Mutations in a minibinder against an HpcH/HpaI aldolase

The target was a protein from Alphaproteobacteria annotated as an HpcH/HpaI aldolase, possibly a single domain of it.

Target sequence: MSTFNKREEGFENKFAHDEELRFKANARRNKLLGLWAAEKLGLSGDKAEDYAKEVVRADFEEPGHEDVFRKIRGDFDAAGVDQSDHQIRRTMDELLQTAVQQIQTGG

Starting binder, 86 residues: ETRVARAERRVRRIFERLTDRFVDLQDEPIFSGAPLDPGLSEEEAERIRRERREHIRLLVAIARALRALRRRIRTLRARREAEEAQ

Here is the predicted structure of the unmutated complex.
Amino acid sequence: MSTFNKREEGFENKFAHDEELRFKANARRNKLLGLWAAEKLGLSGDKAEDYAKEVVRADFEEPGHEDVFRKIRGDFDAAGVDQSDHQIRRTMDELLQTAVQQIQTGG
Amino acid sequence: ETRVARAERRVRRIFERLTDRFVDLQDEPIFSGAPLDPGLSEEEAERIRRERREHIRLLVAIARALRALRRRIRTLRARREAEEAQ
């Protein structure tokens, strides 16, 4: 802890900025994930955007992002979409990184 | 339609409208996390940082409200289903 105290002054400022970035990135990621899942479900236009809002709403059930995973899993199962649990979770991680990049570039 | 069912539908409408606001707020330019223009004065840079913090606080408050509304929806749904089983 003592070595962390000297680093914590700069680390706390970076950590607070990272916390804000993390919140923004998670919010953007859920929209991106919803659009990705909509595409796999064969939805386009307004229907894809409506589906993305359903994914965003799913994230408000419990802390964490398991509710989002469960919603997409269930919808894919019902529609016969051939995406494994691993593929969905990998996409969730990849889209979080994409969201970070978008937030940091103003996009 | 029962009193509980009406309450559930009313809360769902609020939940959906607040979700739309949550999404719309993410489309505002202040949502950006891009580095500030280095040509800005310190006063202008601090104003933008303050606006970004206020915007995030609003989004966080909305997210908390959405979670509370979702819990209320679950409670009302469970009560409606129990009453319908009688």
């Amino acid at each position: 802890m003592s070595t962390f105290n000297k680093r914590e002054e700069g680390f706390e400022n970076k950590f607070a900025h990272d916390e804000e970035l993390r919140f923004k990135a998670n919010a953007r990621r859920n929209k991106l994930l919803g659009l990705w899942a909509a595409e796999k479900l064969g939805l386009s236009g307004d229907k894809a955007e409506d589906y993305a809002k359903e994914v965003v709403r799913a994230d408000f059930e419990e802390p964490g992002h398991e509710d989002v995973f469960r919603k997409i899993r269930g919808d894919f199962d019902a529609a016969g979409v051939d995406q494994s649990d691993h593929q969905i979770r990998r996409t969730m991680d990849e889209l979080l990184q994409t969201a970070v990049q978008q937030i940091q570039t103003g996009g | 339609e029962t009193r509980v069912a009406r309450a559930e539908r009313r809360v769902r409408r609020i939940f959906e409208r607040l979700t739309d606001r949550f999404v719309d707020l993410q489309d505002e330019p202040i949502f950006s996390g891009a580095p500030l223009d280095p040509g800005l004065s310190e006063e202008e840079a601090e104003r933008i940082r303050r606006e970004r913090r206020e915007h995030i606080r609003l989004l966080v408050a909305i997210a908390r409200a959405l979670r509370a509304l979702r819990r209320r929806i679950r409670t009302l749904r469970a009560r409606r289903e129990a009453e319908e089983a009688q």

The site was mostly helical, with a nonpolar patch (F23, A27, V56, F60), charged residues including K24, K31, K53, R57 and E61, and I103 near the C-terminus. The binder met it with two helices and their connecting loop. All structures and binding effects here were computed, and none was measured.

Design 1. P35H replaced a binder loop proline that only grazed target Q104. The variant was predicted to engage the target far less strongly than the starting design did. No reliable bound pose emerged, and the proline's marginal contact did not explain so large a loss.

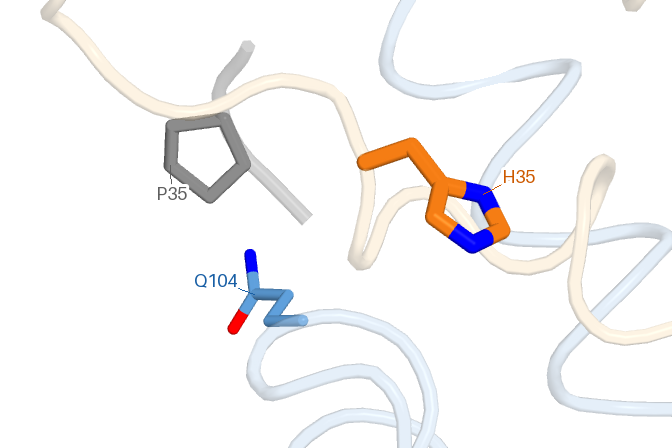
P35H overlaid on the earlier pose near target Q104, with the old side chain gray, the new one orange and target residues blue. Each close-up shows one of several predicted models, with close polar atoms joined by dashes; the description keeps to bonds found in a majority of the models.

Design 2. L66V shortened a side chain on binder helix 2 that rested on target F60. On this prediction, it would make binding no different, and L66 stayed. Valine still reached F60, which binder T19 now also touched, so a smaller nonpolar residue seemed sufficient.

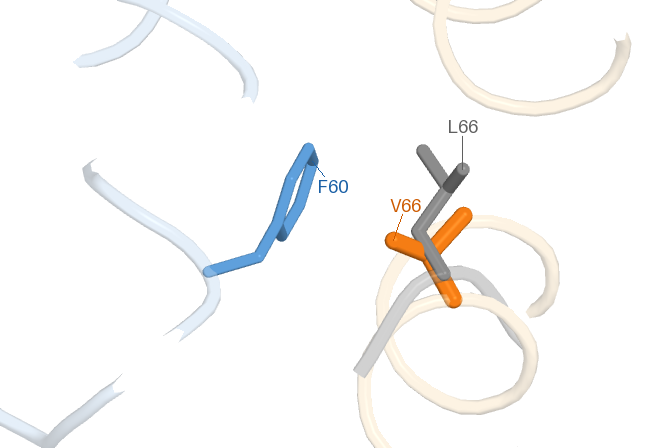
L66V beside target F60.

Design 3. F22Y/F31K changed two binder phenylalanines. F22, on helix 1, lay against target F23, A27, V56 and F60; F31, in the loop, touched target K24 and I103 and made a backbone hydrogen bond to K24. With both applied, predicted binding was reduced. The pose was uncertain. Adding polar groups where nonpolar rings had packed may have been costly, but the two effects could not be separated.

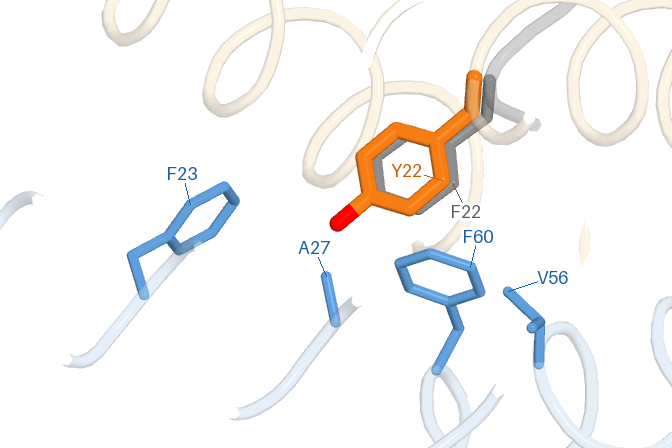
F22Y with target F23, A27, V56 and F60.

Design 4. F31Q changed only the loop ring that lay against target K24 and I103. All told, the variant was expected to bind more weakly. Glutamine merely brushed target K24 and R28, losing the backbone hydrogen bond and the I103 contact. A flexible amide was probably a poor substitute for the ring's broad surface.

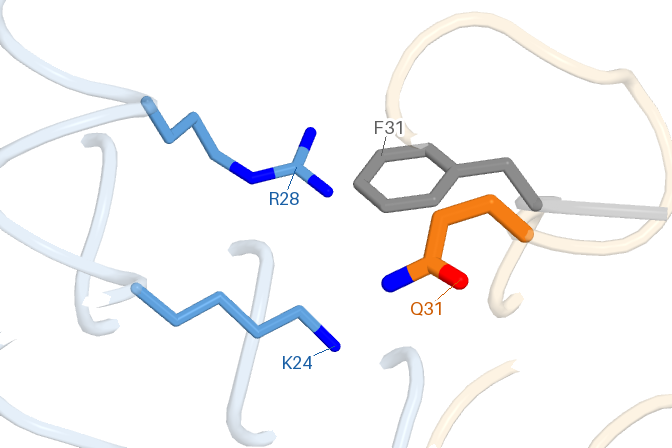
F31Q near target K24 and R28, with the old binder overlaid on the new pose.

Design 5. P35T/R70G replaced the loop proline near target Q104 and a helix 2 arginine salt-bridged to target E61. In the model, this variant engaged the target more strongly than the running best did, and both mutations were carried forward. T35 had no steady contact and G70 only skimmed target F60 and E61. However, binder R74 now lay against E61 and hydrogen-bonded to its backbone, while binder A63 reached target F23. Removing the arginine may have let helix 2 settle closer, though neither mutation was tested alone.

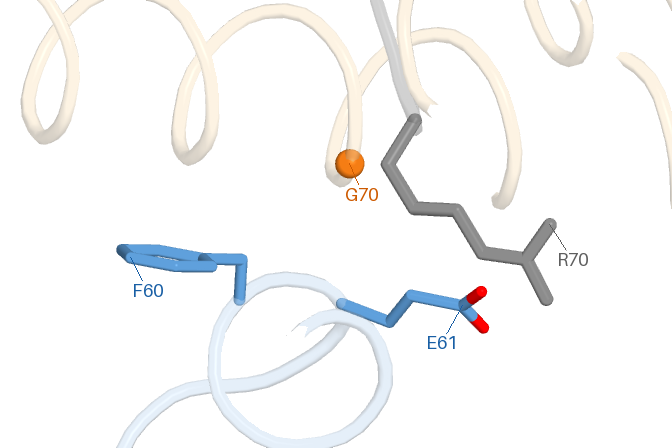
R70G with target F60 and E61.

Design 6. E16R reversed the charge of a helix 1 residue lying against target R57. On this prediction, binding would be about the same, and E16 stayed. The new arginine still touched R57, bringing like charges together, while binder D20 gained a salt bridge to R57. These effects may have offset each other.

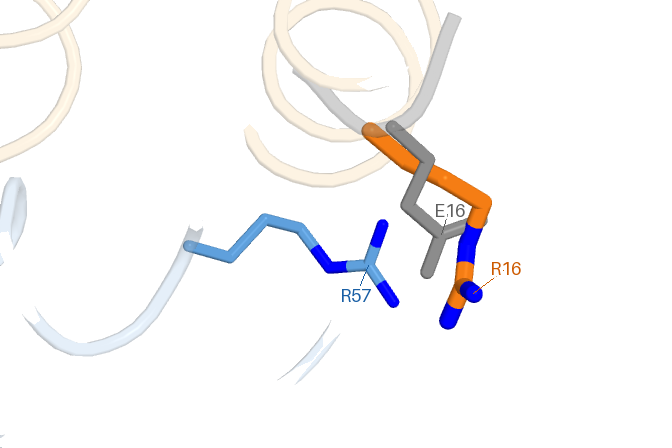
E16R beside target R57.

Design 7. F31T put a small, branched residue in place of the loop ring touching target K24 and I103. With it applied, predicted binding was greatly reduced. The backbone hydrogen bond to K24 survived, but the ring's packing vanished, along with binder G33's backbone bond to target I103 and binder F22's contact with target V56. The ring probably helped position the loop as well as covering the target.

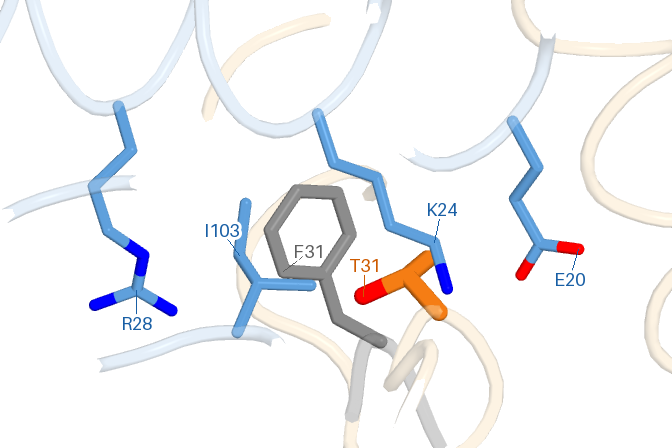
F31T with target E20, K24, R28 and I103.

Design 8. G33M added a side chain to a loop residue whose only contact was a backbone-to-backbone hydrogen bond with target I103. All told, the variant was predicted to bind more strongly, and it became the running best. Methionine kept that bond and nestled against target H17, E20, L21, K24 and I103. Binder S32 switched its hydrogen bonding from K24 to the backbone of I103. The flexible, nonpolar side chain likely filled space that glycine had left empty.

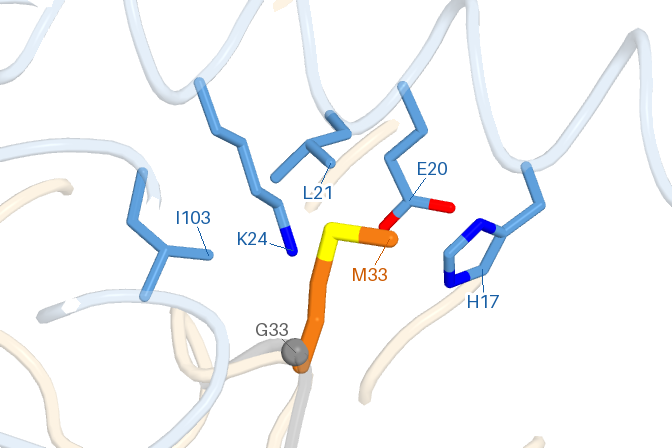
G33M with target H17, E20, L21, K24 and I103.

Design 9. T19W/A34Q enlarged a helix 1 residue facing target V56 and R57, and a loop residue that touched target T105 and shared a backbone hydrogen bond with I103. The variant was computed to engage the target far less strongly than the running best did. It had no dependable pose. Crowding at either position was plausible, but neither mutation could be singled out.

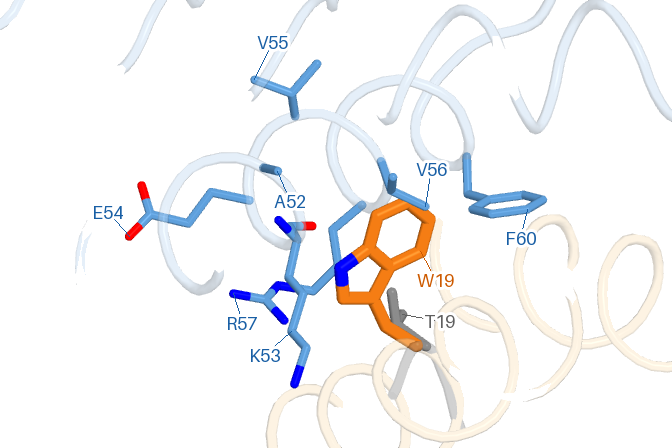
T19W overlaid on the earlier pose, with target A52 through R57 and F60.

Design 10. I56F introduced a ring on helix 2 where isoleucine met target E20, F23 and K24. On this prediction, it would make binding stronger, and it was kept. Phenylalanine touched the same residues, so new partners did not explain the gain. Its larger face may have fitted better against F23 and the hydrocarbon portions of E20 and K24.

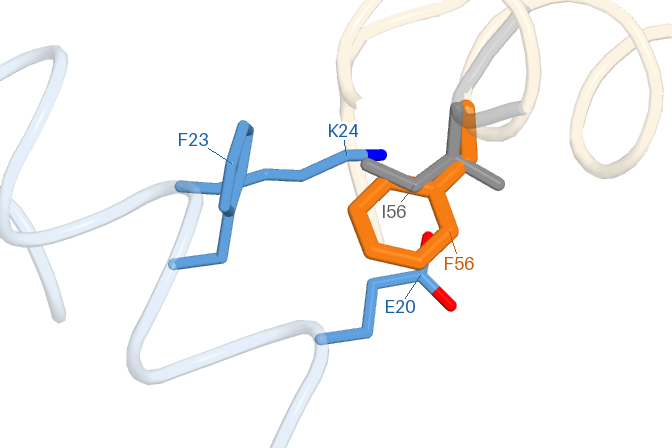
I56F with target E20, F23 and K24.

Design 11. V23L/F31Y lengthened a helix 1 residue touching target K31 and V56, and added a hydroxyl to the loop ring, which by now met target K24, R28 and I103. With both applied, predicted binding was maintained, and neither was adopted. L23 touched target K53 and V56, while Y31 kept the ring's contacts and added a hydrogen bond to K24's backbone. Binder Q26 traded packing on target A27 for R28, and binder D20 and F22 lost some packing. Tyrosine was probably tolerated because it preserved the ring.

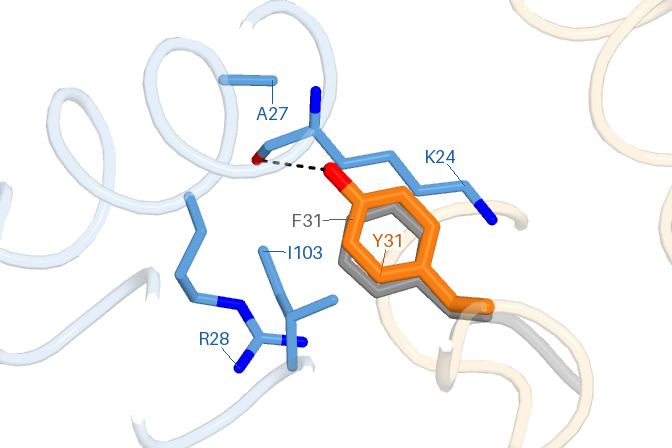
F31Y with target K24, A27, R28 and I103.

Design 12. E16R again replaced the glutamate beside target R57, now in a binder carrying M33 and F56. All told, the variant was expected to bind no differently, and it was set aside. Arginine again sat against R57, this time without a new salt bridge from binder D20, and binder F56 lost contact with target K24. Charge at position 16 appeared to matter little.

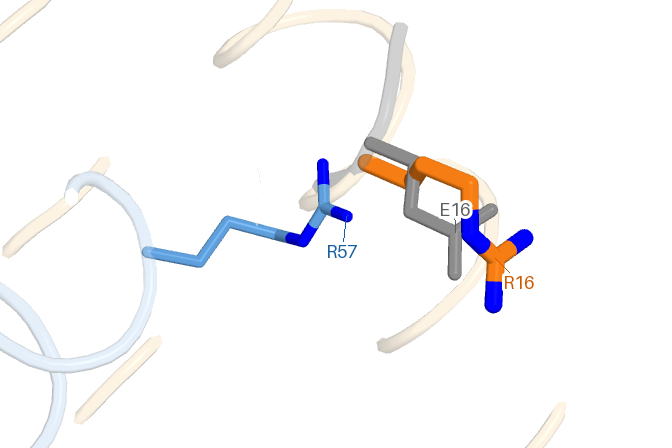
E16R next to target R57.

Design 13. F15D/E16W changed neighbors on helix 1: F15 touched target R57, F60 and E61, and E16 touched R57. The variant was modelled as engaging the target about as strongly as the running best did, and was not kept. D15 formed a salt bridge with R57, while W16 lay against target D50, K53 and E54. These contacts may have compensated for the lost phenylalanine, or that ring may have contributed little.

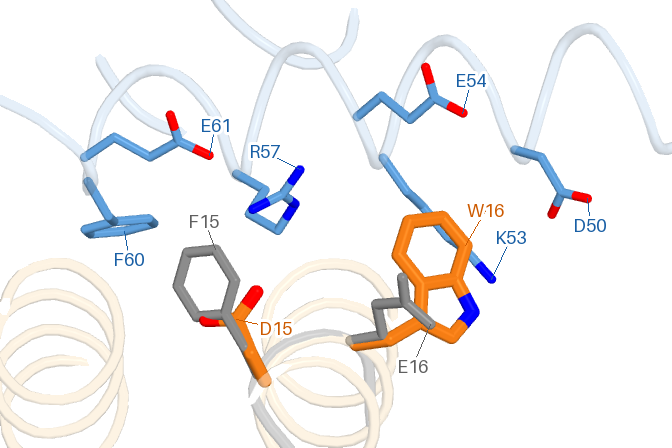
F15D/E16W with target D50, K53, E54, R57, F60 and E61.

Design 14. D20W replaced the helix 1 aspartate that touched target K53 and formed a salt bridge with it. On this prediction, it would make binding much weaker. The binder could not be placed reliably. Loss of the charge pair, the bulk of tryptophan, or both could have been responsible.

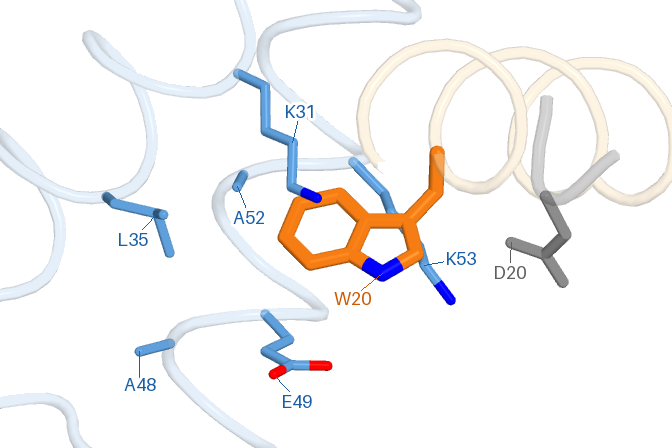
D20W overlaid on the earlier pose, with target K31, L35, A48, E49, A52 and K53.

Design 15. F15M exchanged the helix 1 ring on target R57, F60 and E61 for a flexible chain. With it applied, computed binding was maintained, and F15 stayed. Methionine touched only R57, suggesting that the ring's other contacts were dispensable.

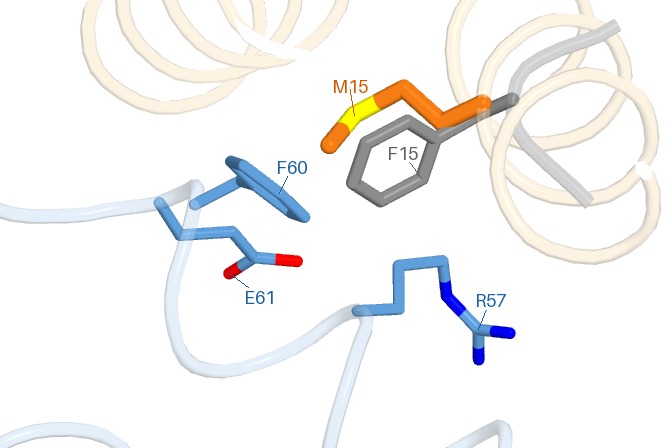
F15M with target R57, F60 and E61.

Design 16. T19V swapped a hydroxyl for a methyl group on helix 1, against target V56 and R57. All told, the variant was predicted to bind no differently, and T19 stayed. Valine kept both contacts, although binder E16, V23 and Q26 lost some of theirs. The hydroxyl seemed unnecessary when the shape was preserved.

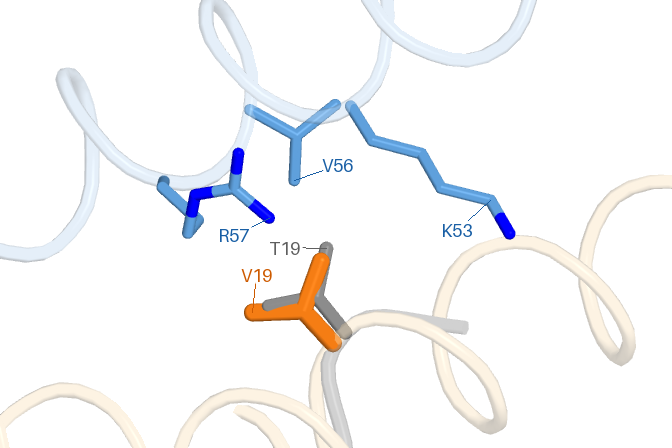
T19V with target K53, V56 and R57.

The best overall was design 10, carrying G33M/P35T/I56F/R70G. Its predicted binding was far stronger than that of the starting design, and its interface was modelled with confidence.

Final binder: ETRVARAERRVRRIFERLTDRFVDLQDEPIFSMATLDPGLSEEEAERIRRERREHFRLLVAIARALRALGRRIRTLRARREAEEAQ

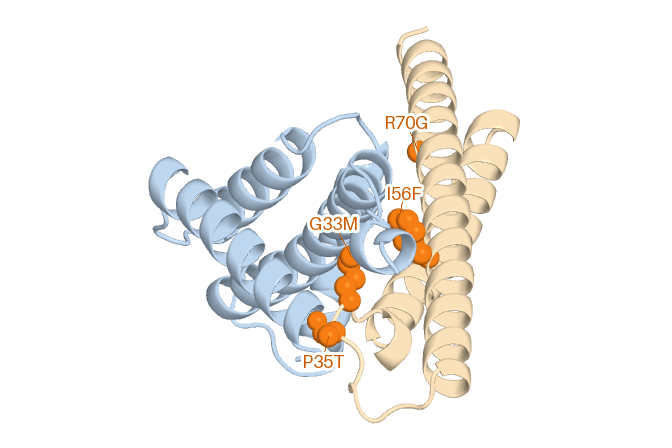
The final complex, with the target pale blue, the binder pale orange and side chains that differ from the start as orange spheres.

The predictions favored nonpolar coverage around target K24: an aromatic ring at binder position 31, methionine at 33 and phenylalanine at 56, with the loop backbone hydrogen-bonded to target I103. Binder F22, L59, V60, A63 and L66 covered the patch around target F23 and F60, though most were never varied. Charges were complementary, with binder D20 and D27 meeting target K53 and K31, and binder arginines surrounding target E61. Binder T35 and G70 were favored as a pair. Binder positions 15 and 16 tolerated varied chemistry, and 19 and 66 accepted valine. The predictions argued against polar, nonaromatic residues at 31, tryptophan at 20, histidine at 35, and the T19W/A34Q combination.